# Changing a minibinder against a deaminase domain

The starting design is a helical minibinder of 76 residues that rests mainly its second and third helices against a CMP/dCMP-type deaminase domain-containing protein. Nothing was measured in a lab: every structure and outcome here is computed.

Target sequence: MPRLTRDQWAMQMAQLTGQRSTCLRREVGCVLLNERGHVLSTGYNGVTAGMPHCNEMVGVERKDWDFVTNPPPEFPHACPGARAPSGTNLDGCHALHAEQNALLQCKDPWSIHAAYVTASPCMTCTKLLLNTSCQRIVFLEPYPHSAAQNLWESAGRLWEHFIDR

Starting binder: GKTLAEQLIEIYKLILEKLKEGLDEDNKEIKYLVSQEDDVYERMMRRGSDTDEKSYAVMMELVDEIIEAYKEIKAQ

The predicted pose of the binder on its target:
């Protein structure tokens, strides 16, 4: 069995971390490494502690064939805020992104060198990472986000699609 | 209606069109389109949209062109 490269190892860890996600739409995991390749923190997308998870609509199990191709229609998976009638929840989805949760657990954001994320980050997460020492965003799922990429690369930092070879 | 992937492709085409006209990221129309890109992106991530392979390839090509257009503007 060949020894994993650092990028391979870190991305597999991000994927494993994302398996803890309670979001029925998409599992996202994030791993933050320092320059020496030590793990600073991990995070997955999910609601804040004490709030209902998106996948706690009773009886739903996460299986790829159920959620990807033909999810049950009686389980609307939007967070209460995203689907709430007027006045009941003014925020959108309550879930935090994997990057946000990883950053909240990171004791030293000024040591971050690389962020491994299973899906490319949104604008907010990109801005948060810009305000750290992070120099590389490495993403597995290349969902395109031209504005986020332009913002990151304009700061002279690396936006890298991970290709496992 | 339009899928989220189709909405995003339309947004990318409009951004690229305006960049090719010589507008840059400080332009109000491009800023509006960028905010719409982020909104559609977030909805795709939350809904787990089933984007087909052809739509995905088109999006990736458009983003590559957009990034090259931004680089050309900054090099001026």
């Amino acid at each position: 069995m060949p020894r994993l490269t650092r990028d391979q190892w870190a991305m597999q860890m991000a994927q494993l971390t994302g398996q803890r996600s309670t979001c029925l739409r998409r599992e996202v995991g994030c791993v933050l490494l320092n320059e020496r390749g030590h793990v600073l923190s991990t995070g997955y997308n999910g609601v804040t502690a004490g709030m209902p998870h998106c996948n706690e609509m009773v009886g739903v199990e996460r299986k790829d064939w159920d959620f990807v191709t033909n999810p049950p229609p009686e389980f609307p998976h939007a967070c209460p805020g995203a689907r709430a009638p007027s006045g009941t929840n003014l925020d959108g989805c309550h879930a935090l992104h994997a990057e946000q949760n990883a950053l909240l657990q990171c004791k030293d954001p000024w040591s971050i060198h690389a962020a491994y994320v299973t899906a490319s980050p949104c604008m907010t997460c990109t801005k948060l990472l810009l305000n750290t020492s992070c120099q590389r965003i490495v993403f597995l799922e290349p969902y395109p986000h031209s504005a986020a990429q332009n913002l990151w690369e304009s700061a002279g930092r690396l936006w890298e699609h991970f290709i496992d070879r | 209606g339009k899928t989220l992937a189709e909405q995003l492709i339309e947004i990318y085409k409009l951004i690229l069109e305006k960049l090719k006209e010589g507008l840059d990221e400080d332009n109000k129309e491009i800023k509006y389109l960028v905010s719409q890109e982020d909104d559609v992106y977030e909805r795709m991530m939350r809904r787990g949209s089933d984007t087909d392979e052809k739509s995905y390839a088109v999006m990736m090509e458009l983003v590559d062109e957009i990034i090259e257009a931004y680089k050309e503007i900054k090099a001026q």

Helix 2 lies across target H97, A119 to M123 and Y143 to A147, while helix 3 follows the stretch from target P142 to S154. Residues are the binder's unless marked as the target's. Each design is compared with the parent sequence, the best one so far.

## Design 1

What does G48->F do to binding?

Prediction: It greatly impairs binding. G48 sits in a loop, just grazing target R25 and R26, and with phenylalanine the model finds no reliable placement. The loop may need glycine's flexibility or lack room for a ring.

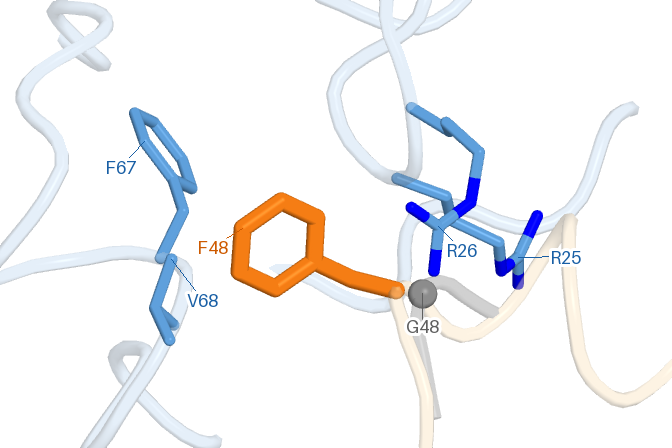
G48->F overlaid on the parent pose near target R25 and R26, with the old side chain gray, the new one orange and target residues blue. Each close-up shows one of several predicted models, with close polar atoms joined by dashes; a bond that most other predictions lack is treated as absent in the text.

## Design 2

Is complex formation favoured or disfavoured by I67->Q/Y70->S/K71->R?

Prediction: Strongly disfavoured, with no dependable pose. On helix 3, I67 rests against target Q149 and N150, Y70 covers target N150, and K71 skims target E153. Lost packing is a plausible cause, but no single change can be blamed.

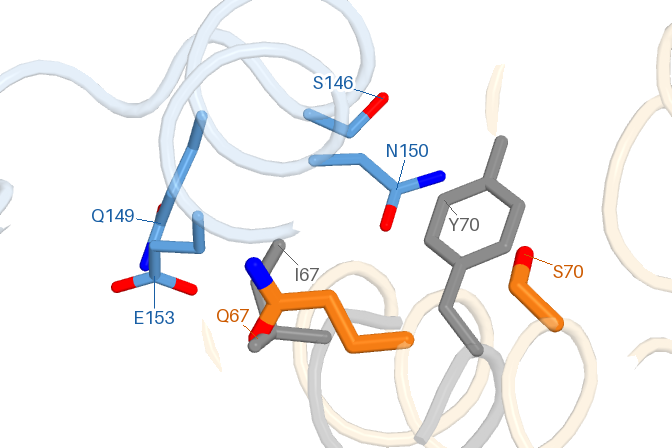
I67->Q and Y70->S beside target Q149, N150 and E153.

## Design 3

If V34->L/G48->V/I67->L were made, would binding suffer?

Prediction: Yes, severely, and the binder's placement becomes uncertain. V34 on helix 2 meets target A147. Both leucines preserve hydrophobicity but alter shape, and valine restricts the glycine loop. Any of these could be responsible.

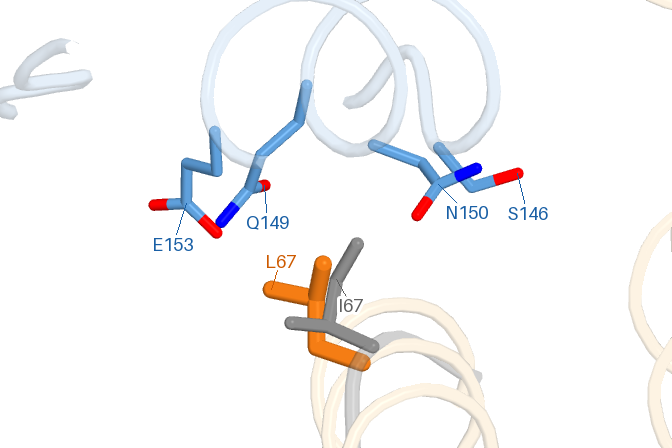
I67->L overlaid on the parent pose near target Q149 and N150.

## Design 4

How is binding affected by V34->N/D50->K/I67->Y?

Prediction: Very negatively, leaving no trustworthy pose. Loop residue D50 has no lasting target contact. A polar amide facing target A147 or a bulky ring facing target Q149 and N150 seems likelier to be the problem, though neither is isolated.

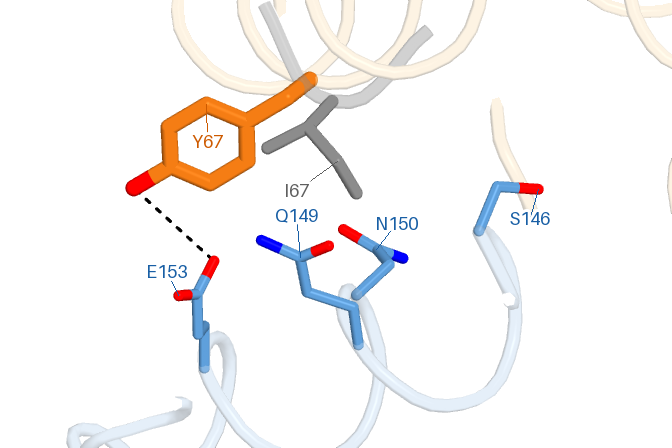
I67->Y beside target S146, Q149 and N150.

## Design 5

Does the E37->P variant outperform the parent sequence at binding?

Prediction: No, it falls far short, and no clear binding mode emerges. E37 on helix 2 hydrogen-bonds to target H145 and S146 and to the backbone of target S146 and A147. Proline cannot supply those side-chain bonds and probably distorts the helix.

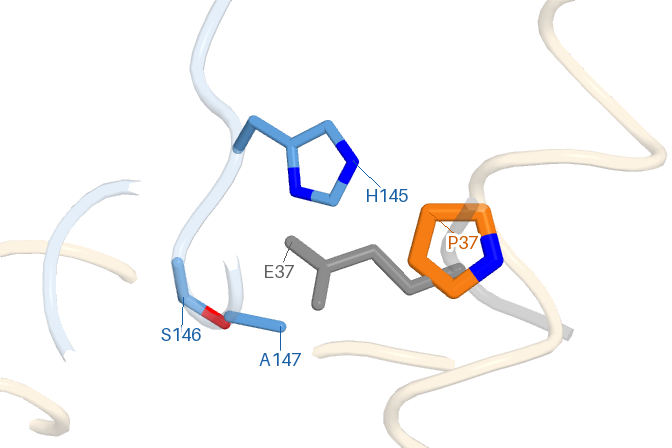
E37->P overlaid on the parent pose near target H145, S146 and A147.

## Design 6

What does E25->K/V34->M/M45->K do to binding?

Prediction: It sharply impairs binding and leaves the pose unresolved. Loop residue E25 hydrogen-bonds to target N150, and M45 on helix 2 nestles against target R26, A119 and Y143. Lysine near that arginine may be repelled, but reversing the charge at 25 or lengthening V34 could also matter.

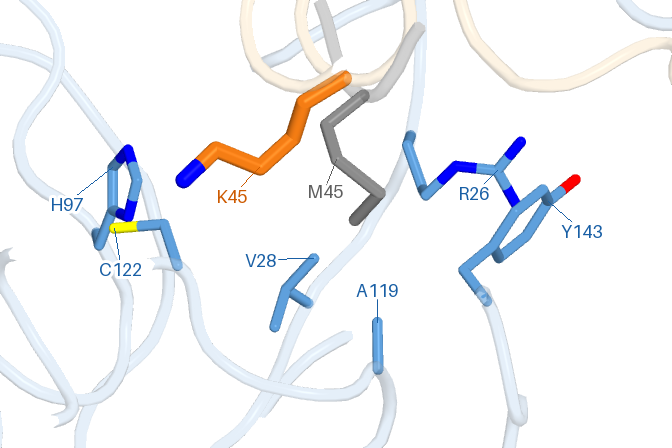
M45->K overlaid on the parent pose near target R26, A119 and Y143.

## Design 7

Is complex formation favoured or disfavoured by E42->K/Y56->I/Y70->M?

Prediction: Heavily disfavoured, with no convincing placement. E42 on helix 2 hydrogen-bonds to target H97 and touches target C122, while Y56 on helix 3 leans on target P142 and Y143. The charge reversal and the removal of both aromatic rings come together, so their effects cannot be separated.

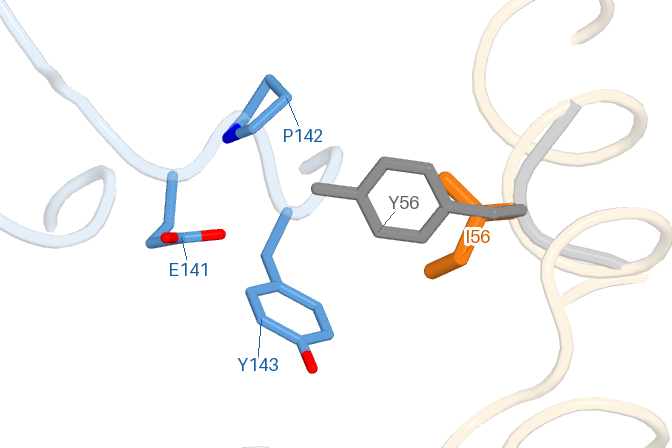
Y56->I overlaid on the parent pose near target P142 and Y143.

## Design 8

If Y12->M were made, would binding suffer?

Prediction: Yes, it would. From helix 1, Y12 hydrogen-bonds to the backbone of target P144, whereas methionine has no hydroxyl and only brushes that residue. E37 also loses its bond to target H145, and Y56 its contact with target P142, suggesting that Y12 steadies the wider interface.

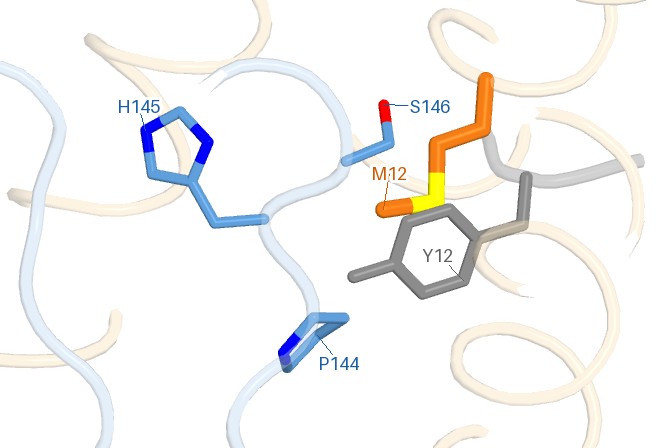
Y12->M beside target P144, H145 and S146.

## Design 9

How is binding affected by E37->S/R47->V/M59->H?

Prediction: Very negatively, with no credible pose. Serine is probably too short to reach the partners of E37. However, M59 on helix 3 also stops offering target P144 a nonpolar side chain, and R47 on helix 2 only skirts target R25, so the blame remains unassigned.

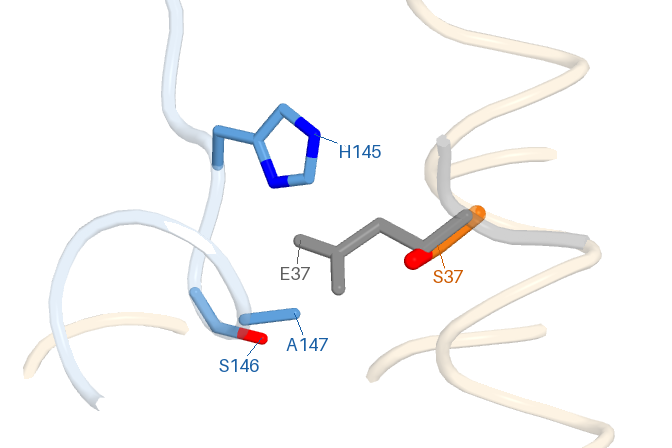
E37->S overlaid on the parent pose near target H145, S146 and A147.

## Design 10

Does the Y56->M variant outperform the parent sequence at binding?

Prediction: Yes, it does. Methionine keeps the contact with target Y143 and gives up the one with target P142. A flexible chain may settle against the target's ring more easily, though the contacts alone do not explain the gain. Y56->M joins the parent sequence.

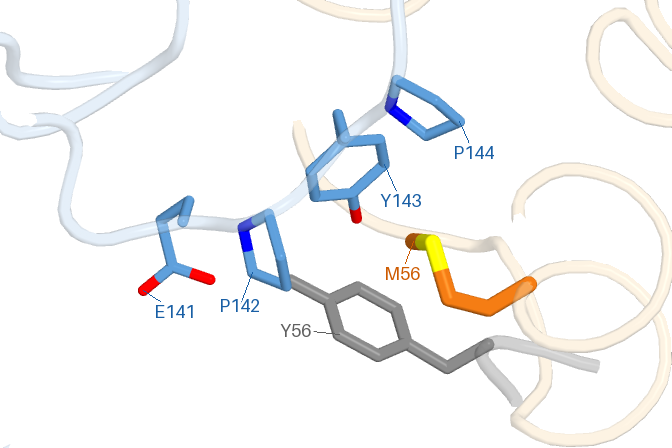
Y56->M beside target P142, Y143 and P144.

## Design 11

What does E25->F do to binding?

Prediction: It impairs binding drastically, and the binder is no longer placed with any certainty. Phenylalanine cannot accept the hydrogen bond from target N150 and puts a greasy ring at a polar site, which may explain the loss.

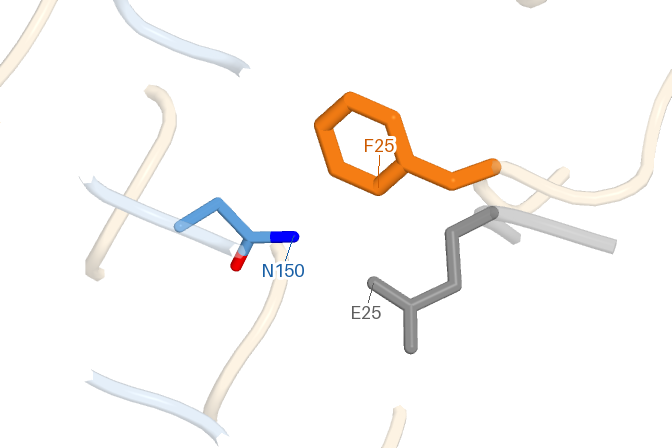
E25->F beside target N150.

## Design 12

Is complex formation favoured or disfavoured by M45->Q/R46->N/M59->S?

Prediction: Strongly disfavoured, without a reliable pose. M45 and M59 provide nonpolar packing around target Y143 and P144, and R46 on helix 2 hydrogen-bonds to the backbone of target L90. Shorter or more polar replacements could weaken each of these contacts.

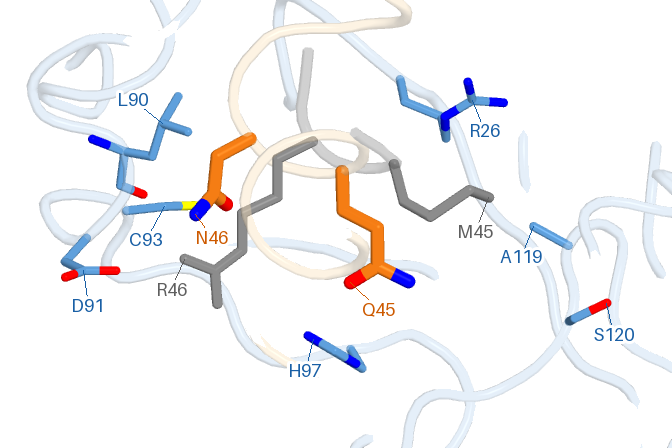
M45->Q and R46->N overlaid on the parent pose near target R26, L90 and A119.

## Design 13

If E42->L were made, would binding suffer?

Prediction: No, it would hold about steady. Leucine gives up the hydrogen bond to target H97 but still touches target C122, so that bond appears dispensable. The parent sequence keeps E42.

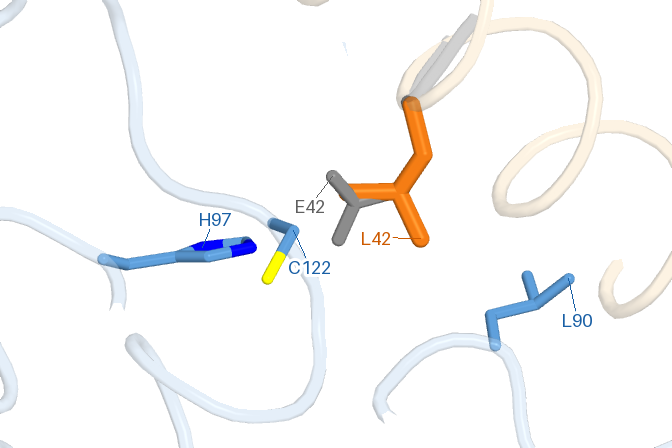
E42->L near target H97 and C122, with the old binder overlaid on the new pose.

## Design 14

How is binding affected by E37->Q?

Prediction: Very negatively, and the pose becomes unreliable. Glutamine matches glutamate in length but is neutral and trades an acceptor oxygen for a donor group. Together with the proline and serine variants, this suggests that target H145 to A147 needs a carboxylate with glutamate's reach.

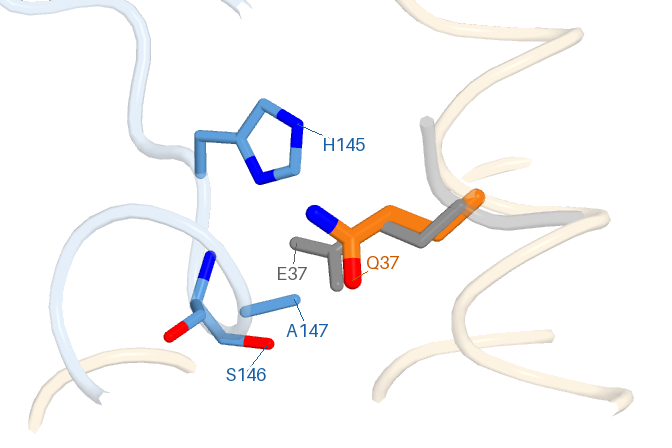
E37->Q overlaid on the parent pose near target H145, S146 and A147.

## Design 15

Does the M45->I variant outperform the parent sequence at binding?

Prediction: Yes, it does. Like methionine, isoleucine packs against target R26, A119 and Y143 and hydrogen-bonds through its backbone to target R26. The unchanged contacts leave the gain unexplained, though a stiffer hydrophobic side chain may fit more snugly. M45->I is carried forward.

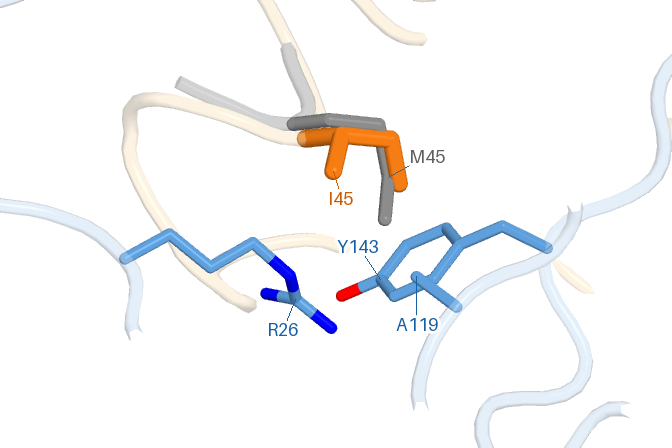
M45->I beside target R26, A119 and Y143.

## Design 16

What does R46->N do to binding?

Prediction: It impairs binding. R46 makes a backbone-to-backbone hydrogen bond with target R26 and also bonds to the backbone of target L90. Asparagine loses these bonds and only grazes target R25, R26 and L90, probably because it lacks arginine's reach.

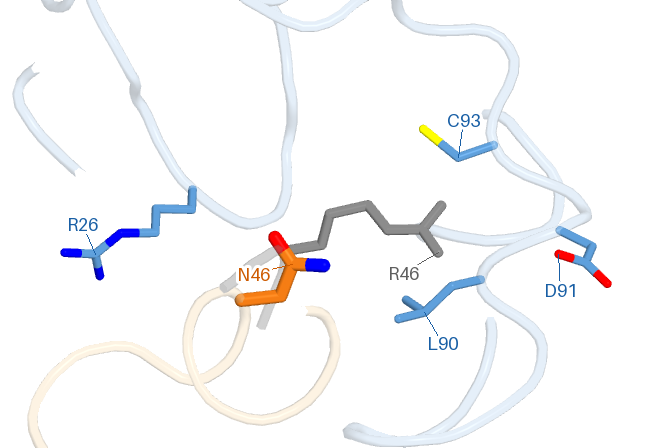
R46->N beside target R26 and L90.

## Design 17

Is complex formation favoured or disfavoured by Y41->H/R47->G/V63->S?

Prediction: Favoured. On helix 2, histidine keeps the hydrogen bonds of Y41 to target S120 and its packing against target Y143 and H145, but leaves target P144. Glycine removes a positive charge near target R25, possibly easing repulsion. On helix 3, serine keeps the contact of V63 with target P144 but not with target S146.

Elsewhere, Y12 gains packing against target P144 and a bond to the backbone of target S146, which I67 now touches too. The E37 bond to target H145 disappears, as do the contacts of E42 with target C122 and R43 with target L90. No change can take sole credit, and all three are kept.

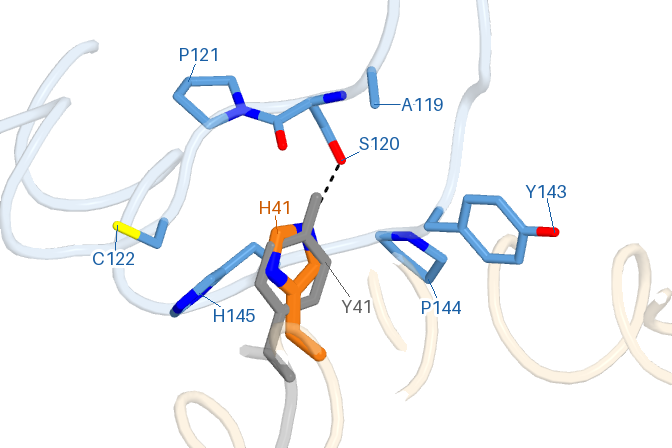
Y41->H beside target S120, Y143, P144 and H145.

## What this target wants from a binder

The best design carries Y41->H/M45->I/R47->G/Y56->M/V63->S. It is predicted to bind far better than the starting design, with a confidently modelled interface.

Final binder: GKTLAEQLIEIYKLILEKLKEGLDEDNKEIKYLVSQEDDVHERMIRGGSDTDEKSMAVMMELSDEIIEAYKEIKAQ

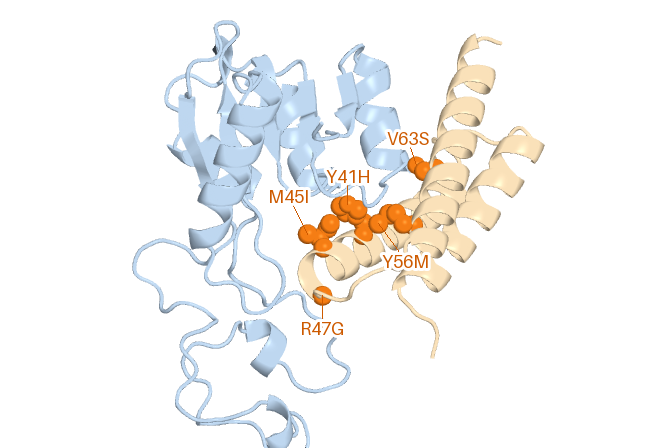
The final complex, with the target pale blue, the binder pale orange and the changed side chains as orange spheres.

The predictions favour polar anchors around a nonpolar patch. Glutamate at 37 bonds to target S146 and A147, tyrosine at 12 to the backbone of target P144 and S146, glutamate at 25 to target N150, and arginine at 46 appears useful for reaching target L90. D38, H41 and K74 add hydrogen bonds, though none is tested alone.

Near target Y143, the predictions favour isoleucine at 45 and methionine at 56. M59, V34, I67 and Y70 supply packing from target P144 to N150 and are prudent to keep, although they are only ever changed in groups. Position 42 accepts glutamate or leucine.

The changes predicted to cost binding, and so best avoided, are replacing E37 even with glutamine, putting phenylalanine at 25 or 48, swapping Y12 for methionine and shortening R46 to asparagine.